# Mutating a nanobody against an HxlR-type protein

The target is an HTH hxlR-type domain-containing protein from Bacteroidales.

Target sequence: MDDTHYREAICPACGIIDRFGDKWSLRILFLLHQKGTLRFNELLRNTPNVSQKMLATALKKLEADKLVNRKLYPEIPPKVEYSLTSLGKSLMSPLDGIIQWALEHSDEILEHRQKTEKQKRV

Starting nanobody, numbered sequentially along the chain: QLQLVESGGGLVQAGGSLRLSCTASGSTNYMGWFRQGPGKEREFVASIDTVFDETYYVDSVKGRFTISRDNAKNTLYLQMNSLKSEDTAVYYCAAVPAGGDDYFTHWGKGTRVTVSS

Predicted structure:
């Protein structure tokens, strides 16, 4: 059993962060934080390059982790709305902090990444 | 330009079964079936959310009709069992386009179902 597997087996926070920390999940969280309540096609229109399947998968994960509410109204066709839960709203302050850190250090990080990628040329 | 083409209509005895098909030429959020009986207004029959596969039925067909989809063929089905004379109608396929304005805005030409006693 390698060291990486051991740490991941005893780090429950990593399992939680892995589920919302992808590109599409983060965009959904910020869109809902900014705009409040949105329908599926509104999310689709406001998330460039996402497919219906990718958006649905991300929404299912976020709902399963109690970060997003899905509310169905029995109309024809059904009206389905998405919004942040109280738990989802509570996540946005830490996420804003991470975003601000990334923006502050992006030039330094990107420059070093470019150097490293040049040194790997084969 | 989303296009919908129905097939599978016909004449069937009361108590019998038919399966309708509808092939869509593009991406949809919802697909559904409506029907219009002689001298009646068009009414909702069933729909399916093409993203989450959630289904919805009018009460008069629950337990008798089953809506389903084949994603590979982009095809919607309506399995109609225990047919009654009241089910006689022209059946229309309808769709809510992906990225659209959340209404059934696209319709097929219809396929006729006649249930004889």
């Amino acid at each position: 059993m390698d060291d990486t597997h051991y740490r991941e087996a005893i780090c429950p926070a990593c399992g939680i962060i892995d589920r919302f920390g992808d590109k599409w999940s983060l965009r959904i969280l910020f869109l809902l934080h900014q705009k409040g309540t949105l329908r599926f096609n509104e999310l689709l229109r406001n998330t460039p390059n996402v497919s219906q399947k990718m958006l649905a998968t991300a929404l299912k994960k976020l709902e399963a982790d109690k970060l997003v509410n899905r509310k169905l109204y029995p109309e024809i066709p059904p009206k389905v709305e998405y919004s942040l839960t109280s738990l989802g709203k509570s996540l946005m302050s830490p996420l804003d902090g991470i975003i601000q850190w990334a923006l502050e250090h992006s030039d330094e990080i990107l420059e070093h990444r470019q150097k490293t990628e040049k040194q790997k040329r084969v | 330009q989303l296009q919908l083409v129905e097939s599978g209509g016909g004449l069937v005895q009361a108590g019998g079964s038919l399966r309708l098909s509808c092939t869509a030429s593009g991406s949809t959020n919802y697909m559904g079936w409506f029907r219009q009986g002689p001298g009646k207004e068009r009414e909702f029959v069933a729909s399916i959310d093409t993203v989450f596969d959630e289904t919805y039925y009018v009460d008069s067909v629950k337990g008798r009709f089953t809506i389903s989809r084949d994603n590979a063929k982009n095809t919607l089905y309506l399995q109609m069992n225990s047919l009654k004379s009241e089910d006689t109608a022209v059946y229309y396929c309808a769709a809510v386009p992906a990225g659209g304005d959340d209404y059934f805005t696209h319709w097929g030409k219809g396929t006729r179902v006649t249930v004889s006693s």

All structures and binding changes here come from a computer model's assessment of each variant, not from measurement.

## 1. Positions 29 and 103

With aspartate in place of the nanobody's Asn29 and lysine in place of its Tyr103, predicted affinity decreases sharply. In the starting design, Asn29 hydrogen-bonds to target Asn41 and Tyr103 only grazes target Pro77. The variant cannot be placed reliably on the target. Aspartate adds a charge and gives up asparagine's hydrogen-bond donor, which may suit this site poorly. The starting design remains the incumbent, the best so far and the basis for the next variant.

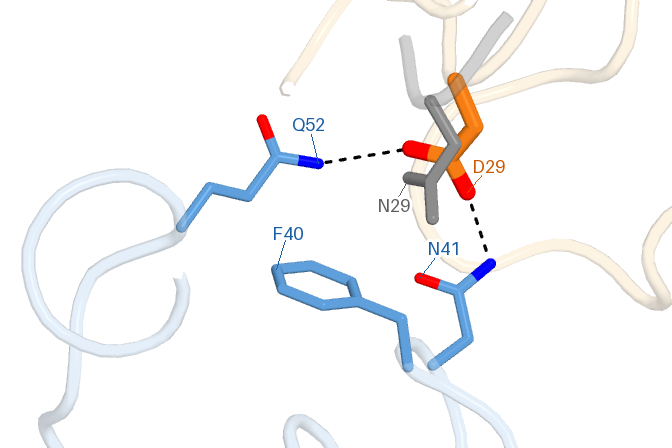
Aspartate in place of Asn29 near target Phe40, Asn41 and Gln52, with the old side chain gray, the new one orange and target residues blue. Here and below, any dashes link polar atoms that lie close in one sampled model; some don't hold up in repeat predictions, and the text doesn't count them.

## 2. Positions 27 and 52

Arginine in place of Ser27, together with proline in place of Phe52, is predicted to be very harmful. Ser27 hardly reaches target Gln52, whereas Phe52 rests against target Phe40, Ala56 and Lys60. No dependable binding mode emerges. Proline may distort the loop by restricting its backbone, though the arginine could also be responsible.

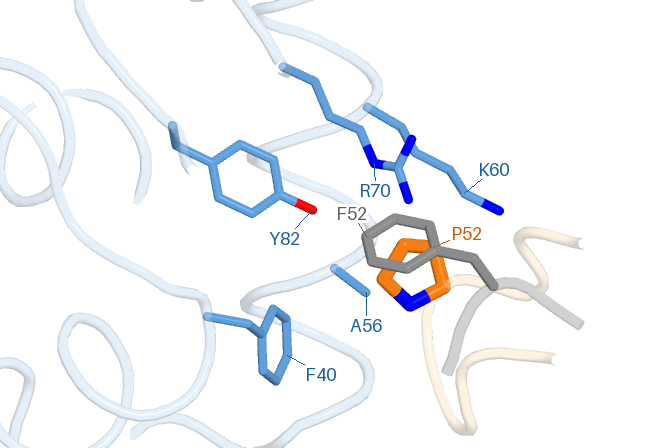
Proline in place of Phe52, with target Phe40, Ala56, Lys60, Arg70 and Tyr82.

## 3. Positions 30 and 102

This variant has methionine in place of Tyr30 and tyrosine in place of Asp102, and is predicted to impair binding severely. Tyr30 lies against target Pro77 and Pro78 and hydrogen-bonds to the latter's backbone. Asp102 forms a salt bridge with target Arg39 and a hydrogen bond with target Asn41. The variant's placement is uncertain, plausibly because it loses both an aromatic ring suited to proline and a charge suited to arginine.

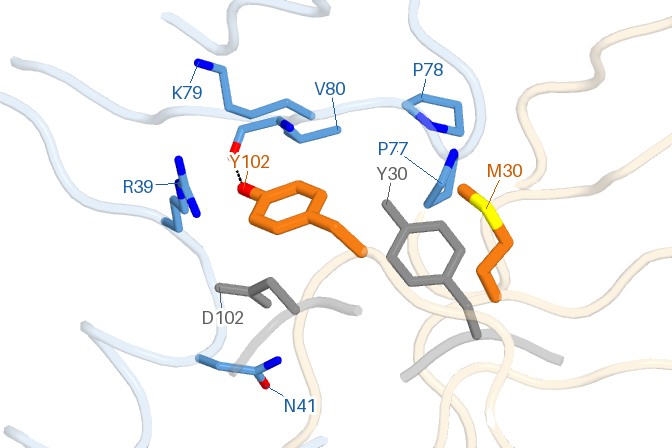
Tyrosine in place of Asp102 and methionine in place of Tyr30, near target Arg39, Asn41, Pro77 and Pro78.

## 4. Position 53

With glycine in place of Asp53, predicted affinity increases. Neither residue has a stable contact with the target, and two hydrogen bonds actually disappear, from binder Asn29 to target Asn41 and from binder Tyr30 to target Pro78. The contacts therefore do not explain the gain. Glycine permits unusual backbone angles and might relax the loop beside binder Phe52. This variant becomes the incumbent.

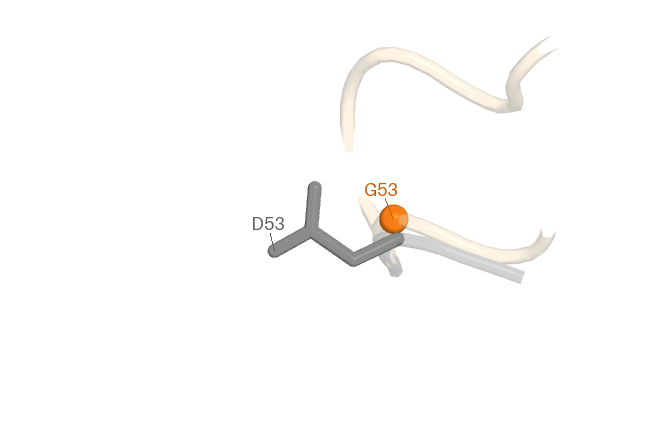
Glycine in place of Asp53, with no target residue near enough to show.

## 5. Positions 50 and 100

Glutamine in place of Thr50 and tyrosine in place of Gly100 bring a large decrease in predicted affinity. Thr50 just brushes target Gln52, while the backbone of Gly100 hydrogen-bonds to target Asn41 and Arg45. The model finds no convincing arrangement for the variant. A bulky ring may prevent the close backbone approach that glycine allows, but the two mutations are not separated.

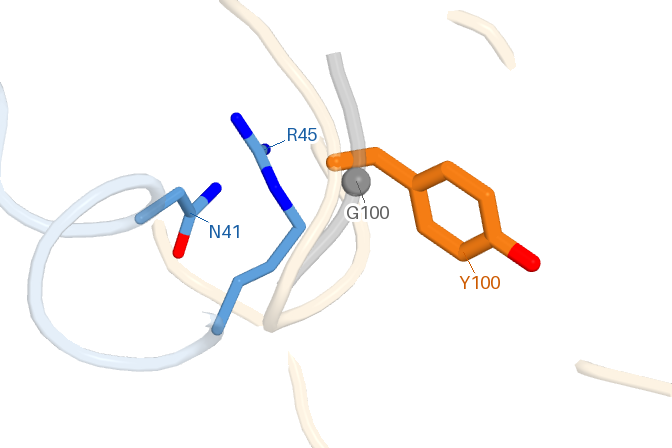
Tyrosine in place of Gly100, beside target Asn41 and Arg45.

## 6. Positions 29 and 103

Leucine in place of Asn29, with lysine in place of Tyr103, is predicted to improve binding. In the incumbent, Asn29 simply leans on target Asn41. Leucine keeps that contact and also reaches target Phe40, a natural partner for a hydrophobic side chain. Lys103, like the tyrosine, only skims target Pro77.

The same lysine appears in variant 1, which suggests that position 29 makes the difference, although that variant also lacks Gly53. Both mutations join Gly53 in the new incumbent.

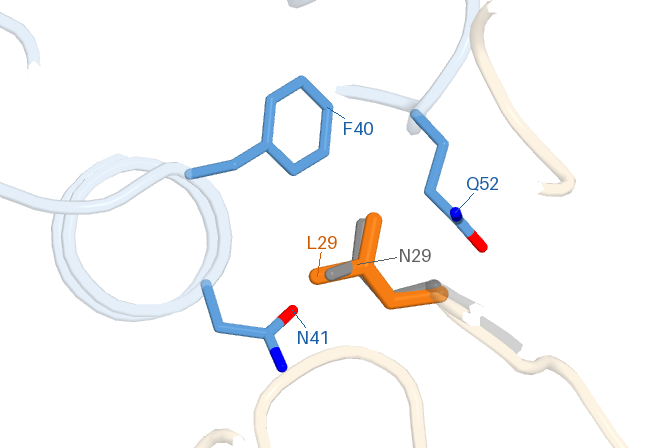
Leucine in place of Asn29, with target Phe40, Asn41 and Gln52.

## 7. Positions 30 and 104

Here serine stands in place of Tyr30 and tyrosine in place of Phe104, and predicted affinity decreases steeply. Tyr104 preserves the contacts with target Ile76 and Pro77, but Ser30 loses the packing against target Pro77 and Pro78. Binder Phe52 also shifts from target Phe40 and Ala56 to target Arg70. The missing ring at position 30 is the likelier cause, perhaps because it helps seat the whole nanobody.

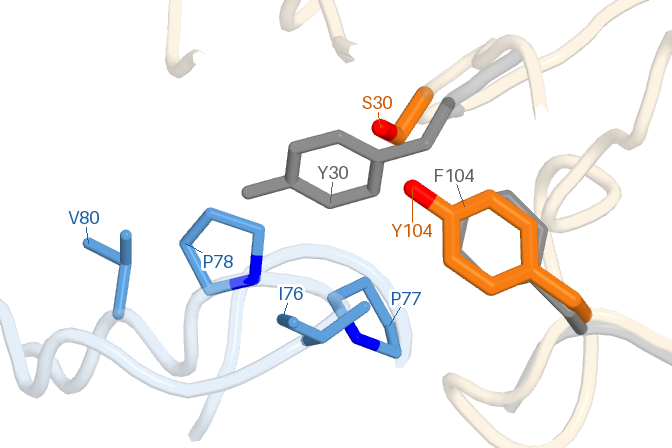
Tyrosine in place of Phe104 and serine in place of Tyr30, near target Ile76, Pro77, Pro78 and Val80.

## 8. Position 102

Isoleucine in place of Asp102 is predicted to be highly harmful. The aspartate packs against target Arg39, pairs with its charge and hydrogen-bonds to target Asn41. Isoleucine's side chain can make neither polar interaction, and the model no longer settles on a complex. As a lone mutation, it ties the loss directly to position 102.

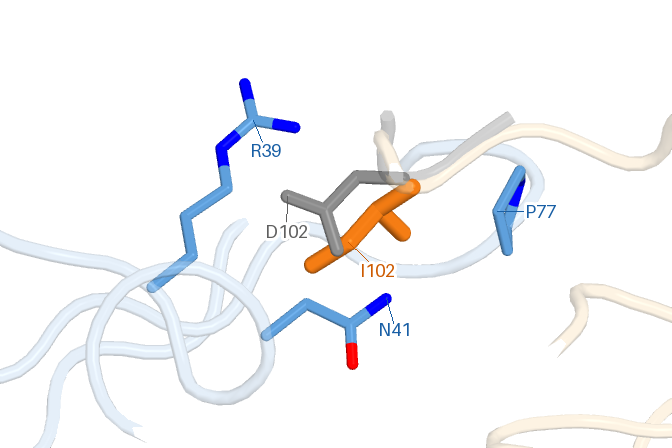
Isoleucine in place of Asp102, with target Arg39, Asn41 and Pro77.

## 9. Positions 30 and 98

Tryptophan in place of Tyr30 and arginine in place of Ala98 are predicted to impair binding greatly. In the incumbent, Tyr30 covers target Pro77 and Pro78, and Ala98 tucks against target Gln52. The variant has no trustworthy orientation. Both replacements are larger, so crowding at either site is a reasonable guess.

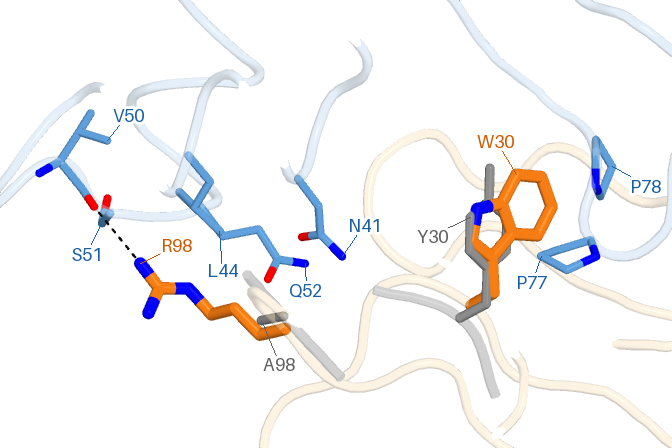
Arginine in place of Ala98 and tryptophan in place of Tyr30, near target Asn41, Leu44, Gln52, Pro77 and Pro78.

## 10. Positions 52 and 104

Valine in place of Phe52, paired with tryptophan in place of Phe104, is predicted to be harmless, with no clear gain. Valine gives up the contacts with target Phe40, Ala56 and Lys60. Tryptophan holds those with target Ile76 and Pro77, and binder Thr50 gains a hydrogen bond to target Gln52. Either Phe52 matters less than its contacts imply, or the other changes compensate. The incumbent stays.

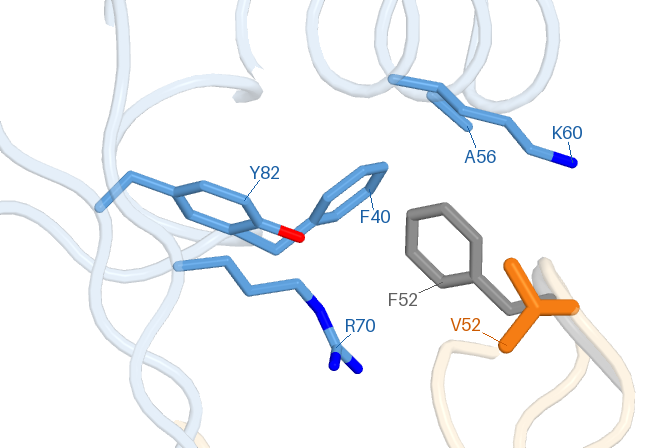
Valine in place of Phe52, with target Phe40, Ala56, Lys60, Arg70 and Tyr82.

## 11. Positions 54 and 98

When tryptophan is put in place of both Glu54 and Ala98, predicted affinity decreases drastically. The first mutation removes the acid that forms a salt bridge with target Arg70. The second puts a double ring where a methyl group meets target Gln52. Lost charge pairing or excess bulk could each be to blame, but the modelled complex is too uncertain to tell.

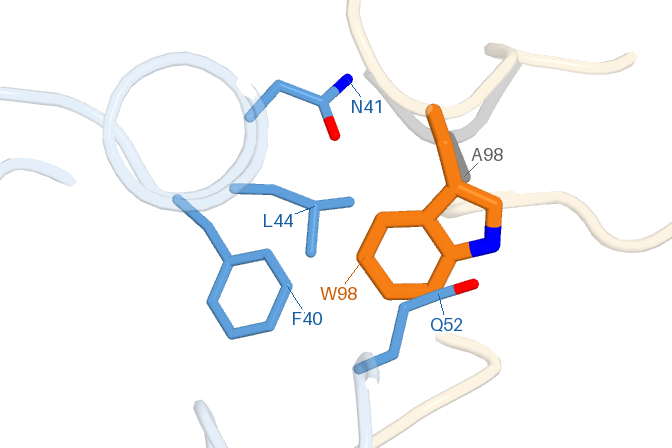
Tryptophan in place of Ala98, overlaid on the earlier design's pose, with target Phe40, Asn41, Leu44 and Gln52.

## 12. Position 30

Alanine in place of Tyr30 is predicted to impair binding severely. A methyl group offers little of the flat surface that tyrosine lays against target Pro77 and Pro78, and no reliable complex results. This single mutation supports what the paired ones suggest: the interface depends on this tyrosine, probably through its ring, since its hydrogen bond is already absent in the incumbent.

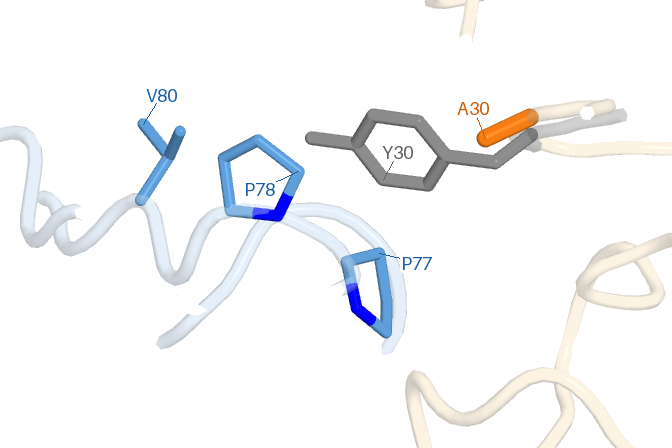
Alanine in place of Tyr30, beside target Pro77, Pro78 and Val80.

## 13. Positions 54 and 56

With arginine in place of Glu54 and phenylalanine in place of Tyr56, predicted affinity decreases. Arg54 touches target Leu72, but sets a positive charge beside target Arg70, the glutamate's salt-bridge partner. Phe56 retains the tyrosine's packing against target Leu72 and Pro78. Elsewhere, packing is lost between binder Val51 and target Phe40, and between binder Asp102 and target Arg39. Charge repulsion seems the most likely cause.

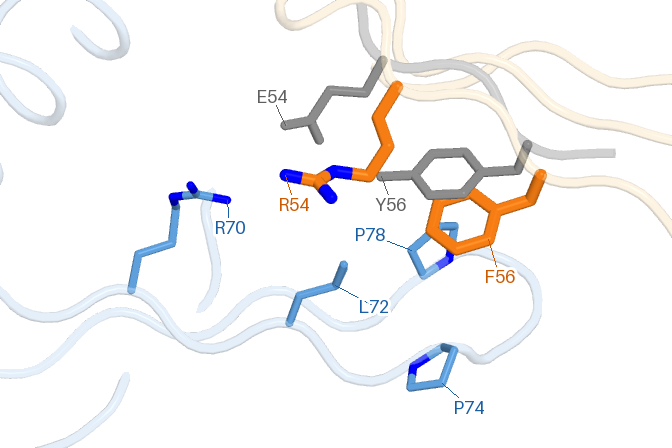
Phenylalanine in place of Tyr56 and arginine in place of Glu54, with target Arg70, Leu72, Pro74 and Pro78.

## 14. Positions 98 and 100

The combination of aspartate in place of Ala98 and tyrosine in place of Gly100 is predicted to be very harmful. Ala98 sits against target Gln52, and the Gly100 backbone hydrogen-bonds to target Arg45. The variant's position on the target is unresolved. Together with variants 5, 9 and 11, this suggests that the loop has little room for larger side chains here.

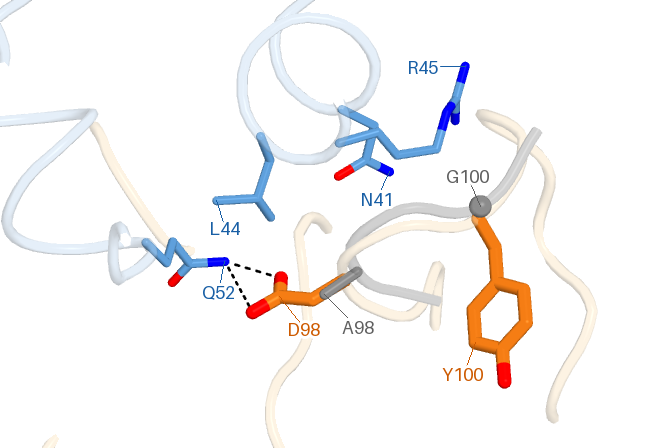
Aspartate in place of Ala98 and tyrosine in place of Gly100, near target Asn41, Leu44, Arg45 and Gln52.

## 15. Positions 28 and 29

Aspartate in place of Thr28 and tryptophan in place of Leu29 decrease predicted affinity by a wide margin. Yet Asp28 keeps the backbone hydrogen bond to target Gln52, and Trp29 still meets target Phe40 and Asn41, so the contacts leave the loss unexplained. Tryptophan might fit awkwardly, or aspartate might pay a price for shedding water near the interface.

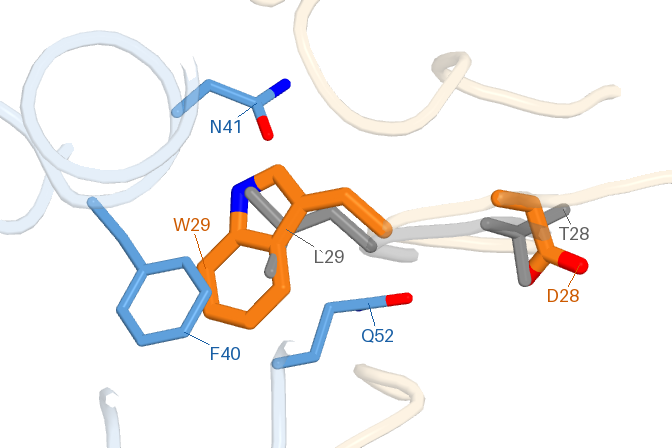
Tryptophan in place of Leu29 and aspartate in place of Thr28, with target Phe40, Asn41 and Gln52.

## 16. Positions 49 and 105

Asparagine in place of Asp49 and aspartate in place of Thr105 are predicted to be helpful. Neither position consistently touches the target, before or after, and binder Val51 loses its contact with target Ala56. The contacts offer no explanation, though relocating a negative charge could indirectly affect the binding loops. Both mutations enter the incumbent, and neither can be credited alone.

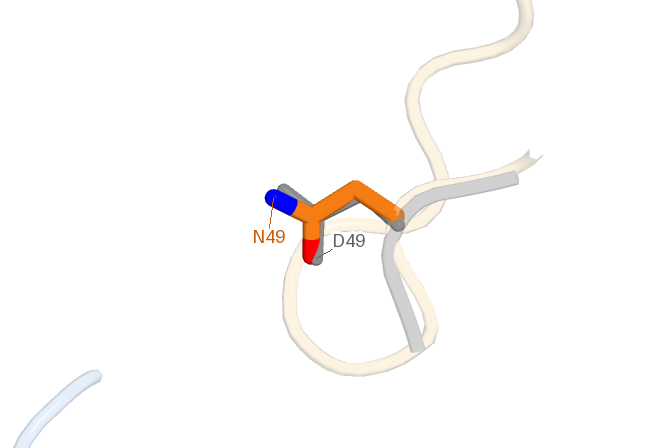
Asparagine in place of Asp49, with no target residue close enough to appear.

## 17. Positions 27 and 101

With histidine in place of Ser27 and glutamine in place of Asp101, predicted affinity is essentially unchanged. Old and new residues alike make only glancing contact, position 27 with target Gln52 and position 101 with target Arg45. Both appear peripheral, which may explain their tolerance. The incumbent is retained.

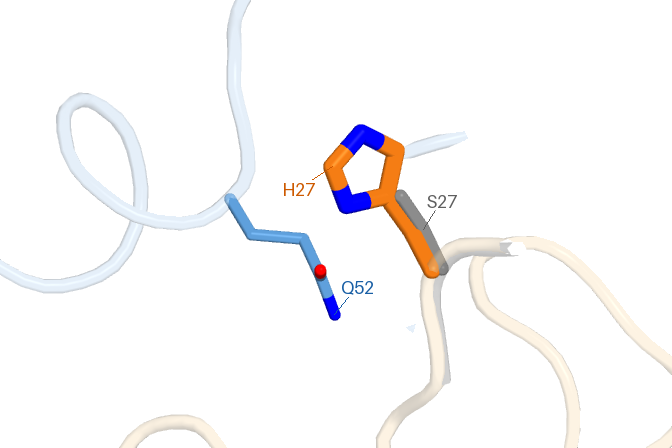
Histidine in place of Ser27, near target Gln52.

## 18. Positions 98 and 102

Histidine in place of Ala98, alongside tyrosine in place of Asp102, is predicted to impair binding strongly. In the incumbent, Ala98 meets target Gln52 and Asp102 engages target Arg39 and Asn41. The variant docks differently, with His98 hydrogen-bonded to target Gln34 and Tyr102 against target Ile99. These new contacts probably reflect the loss of the original fit, and the mutations are not kept.

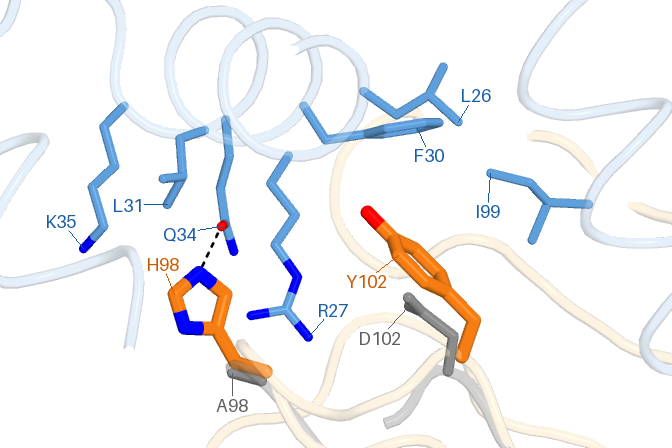
Tyrosine in place of Asp102 and histidine in place of Ala98, with the old binder overlaid on the new pose near target Phe30, Leu31, Gln34 and Ile99.

## The resulting design

The best design overall is variant 16, whose predicted affinity is far above the starting nanobody's and whose interface is modelled with confidence. It carries leucine in place of Asn29, asparagine in place of Asp49, glycine in place of Asp53, lysine in place of Tyr103 and aspartate in place of Thr105.

Final sequence: QLQLVESGGGLVQAGGSLRLSCTASGSTLYMGWFRQGPGKEREFVASINTVFGETYYVDSVKGRFTISRDNAKNTLYLQMNSLKSEDTAVYYCAAVPAGGDDKFDHWGKGTRVTVSS

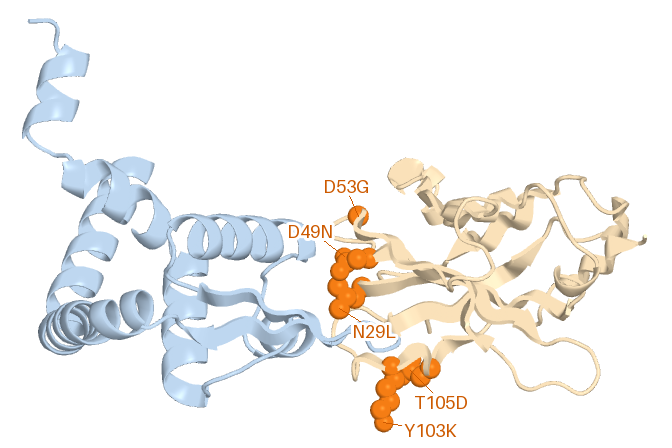
The final complex, with the target pale blue, the binder pale orange and side chains that differ from the start as orange spheres.

## What this target wants from a binder

The predictions favor aromatic and hydrophobic cover for the target loop of Ile76, Pro77 and Pro78. Binder Tyr30 is the best-supported part of that cover, joined by Phe34, Phe44, Tyr56, Val96 and Phe104. Beside target Phe40, they favor a medium-sized hydrophobic residue such as leucine at binder position 29. Binder Val51 and Phe52 share that patch, although Phe52 can be replaced in one pairing.

They also favor acids opposite two target arginines: binder Asp102 for Arg39 and, on less direct evidence, binder Glu54 for Arg70. Binder positions 98 to 100 appear best kept small, so that their backbone can hydrogen-bond to target Asn41 and Arg45. Away from direct contact, the predictions prefer Gly53 and the pairing of Asn49 with Asp105 in the binder.

The clearest things to avoid are stripping the ring from position 30 and making position 102 hydrophobic. Paired mutations also argue against a positive charge at 54, larger side chains at 98 or 100, and aspartate or tryptophan at 29.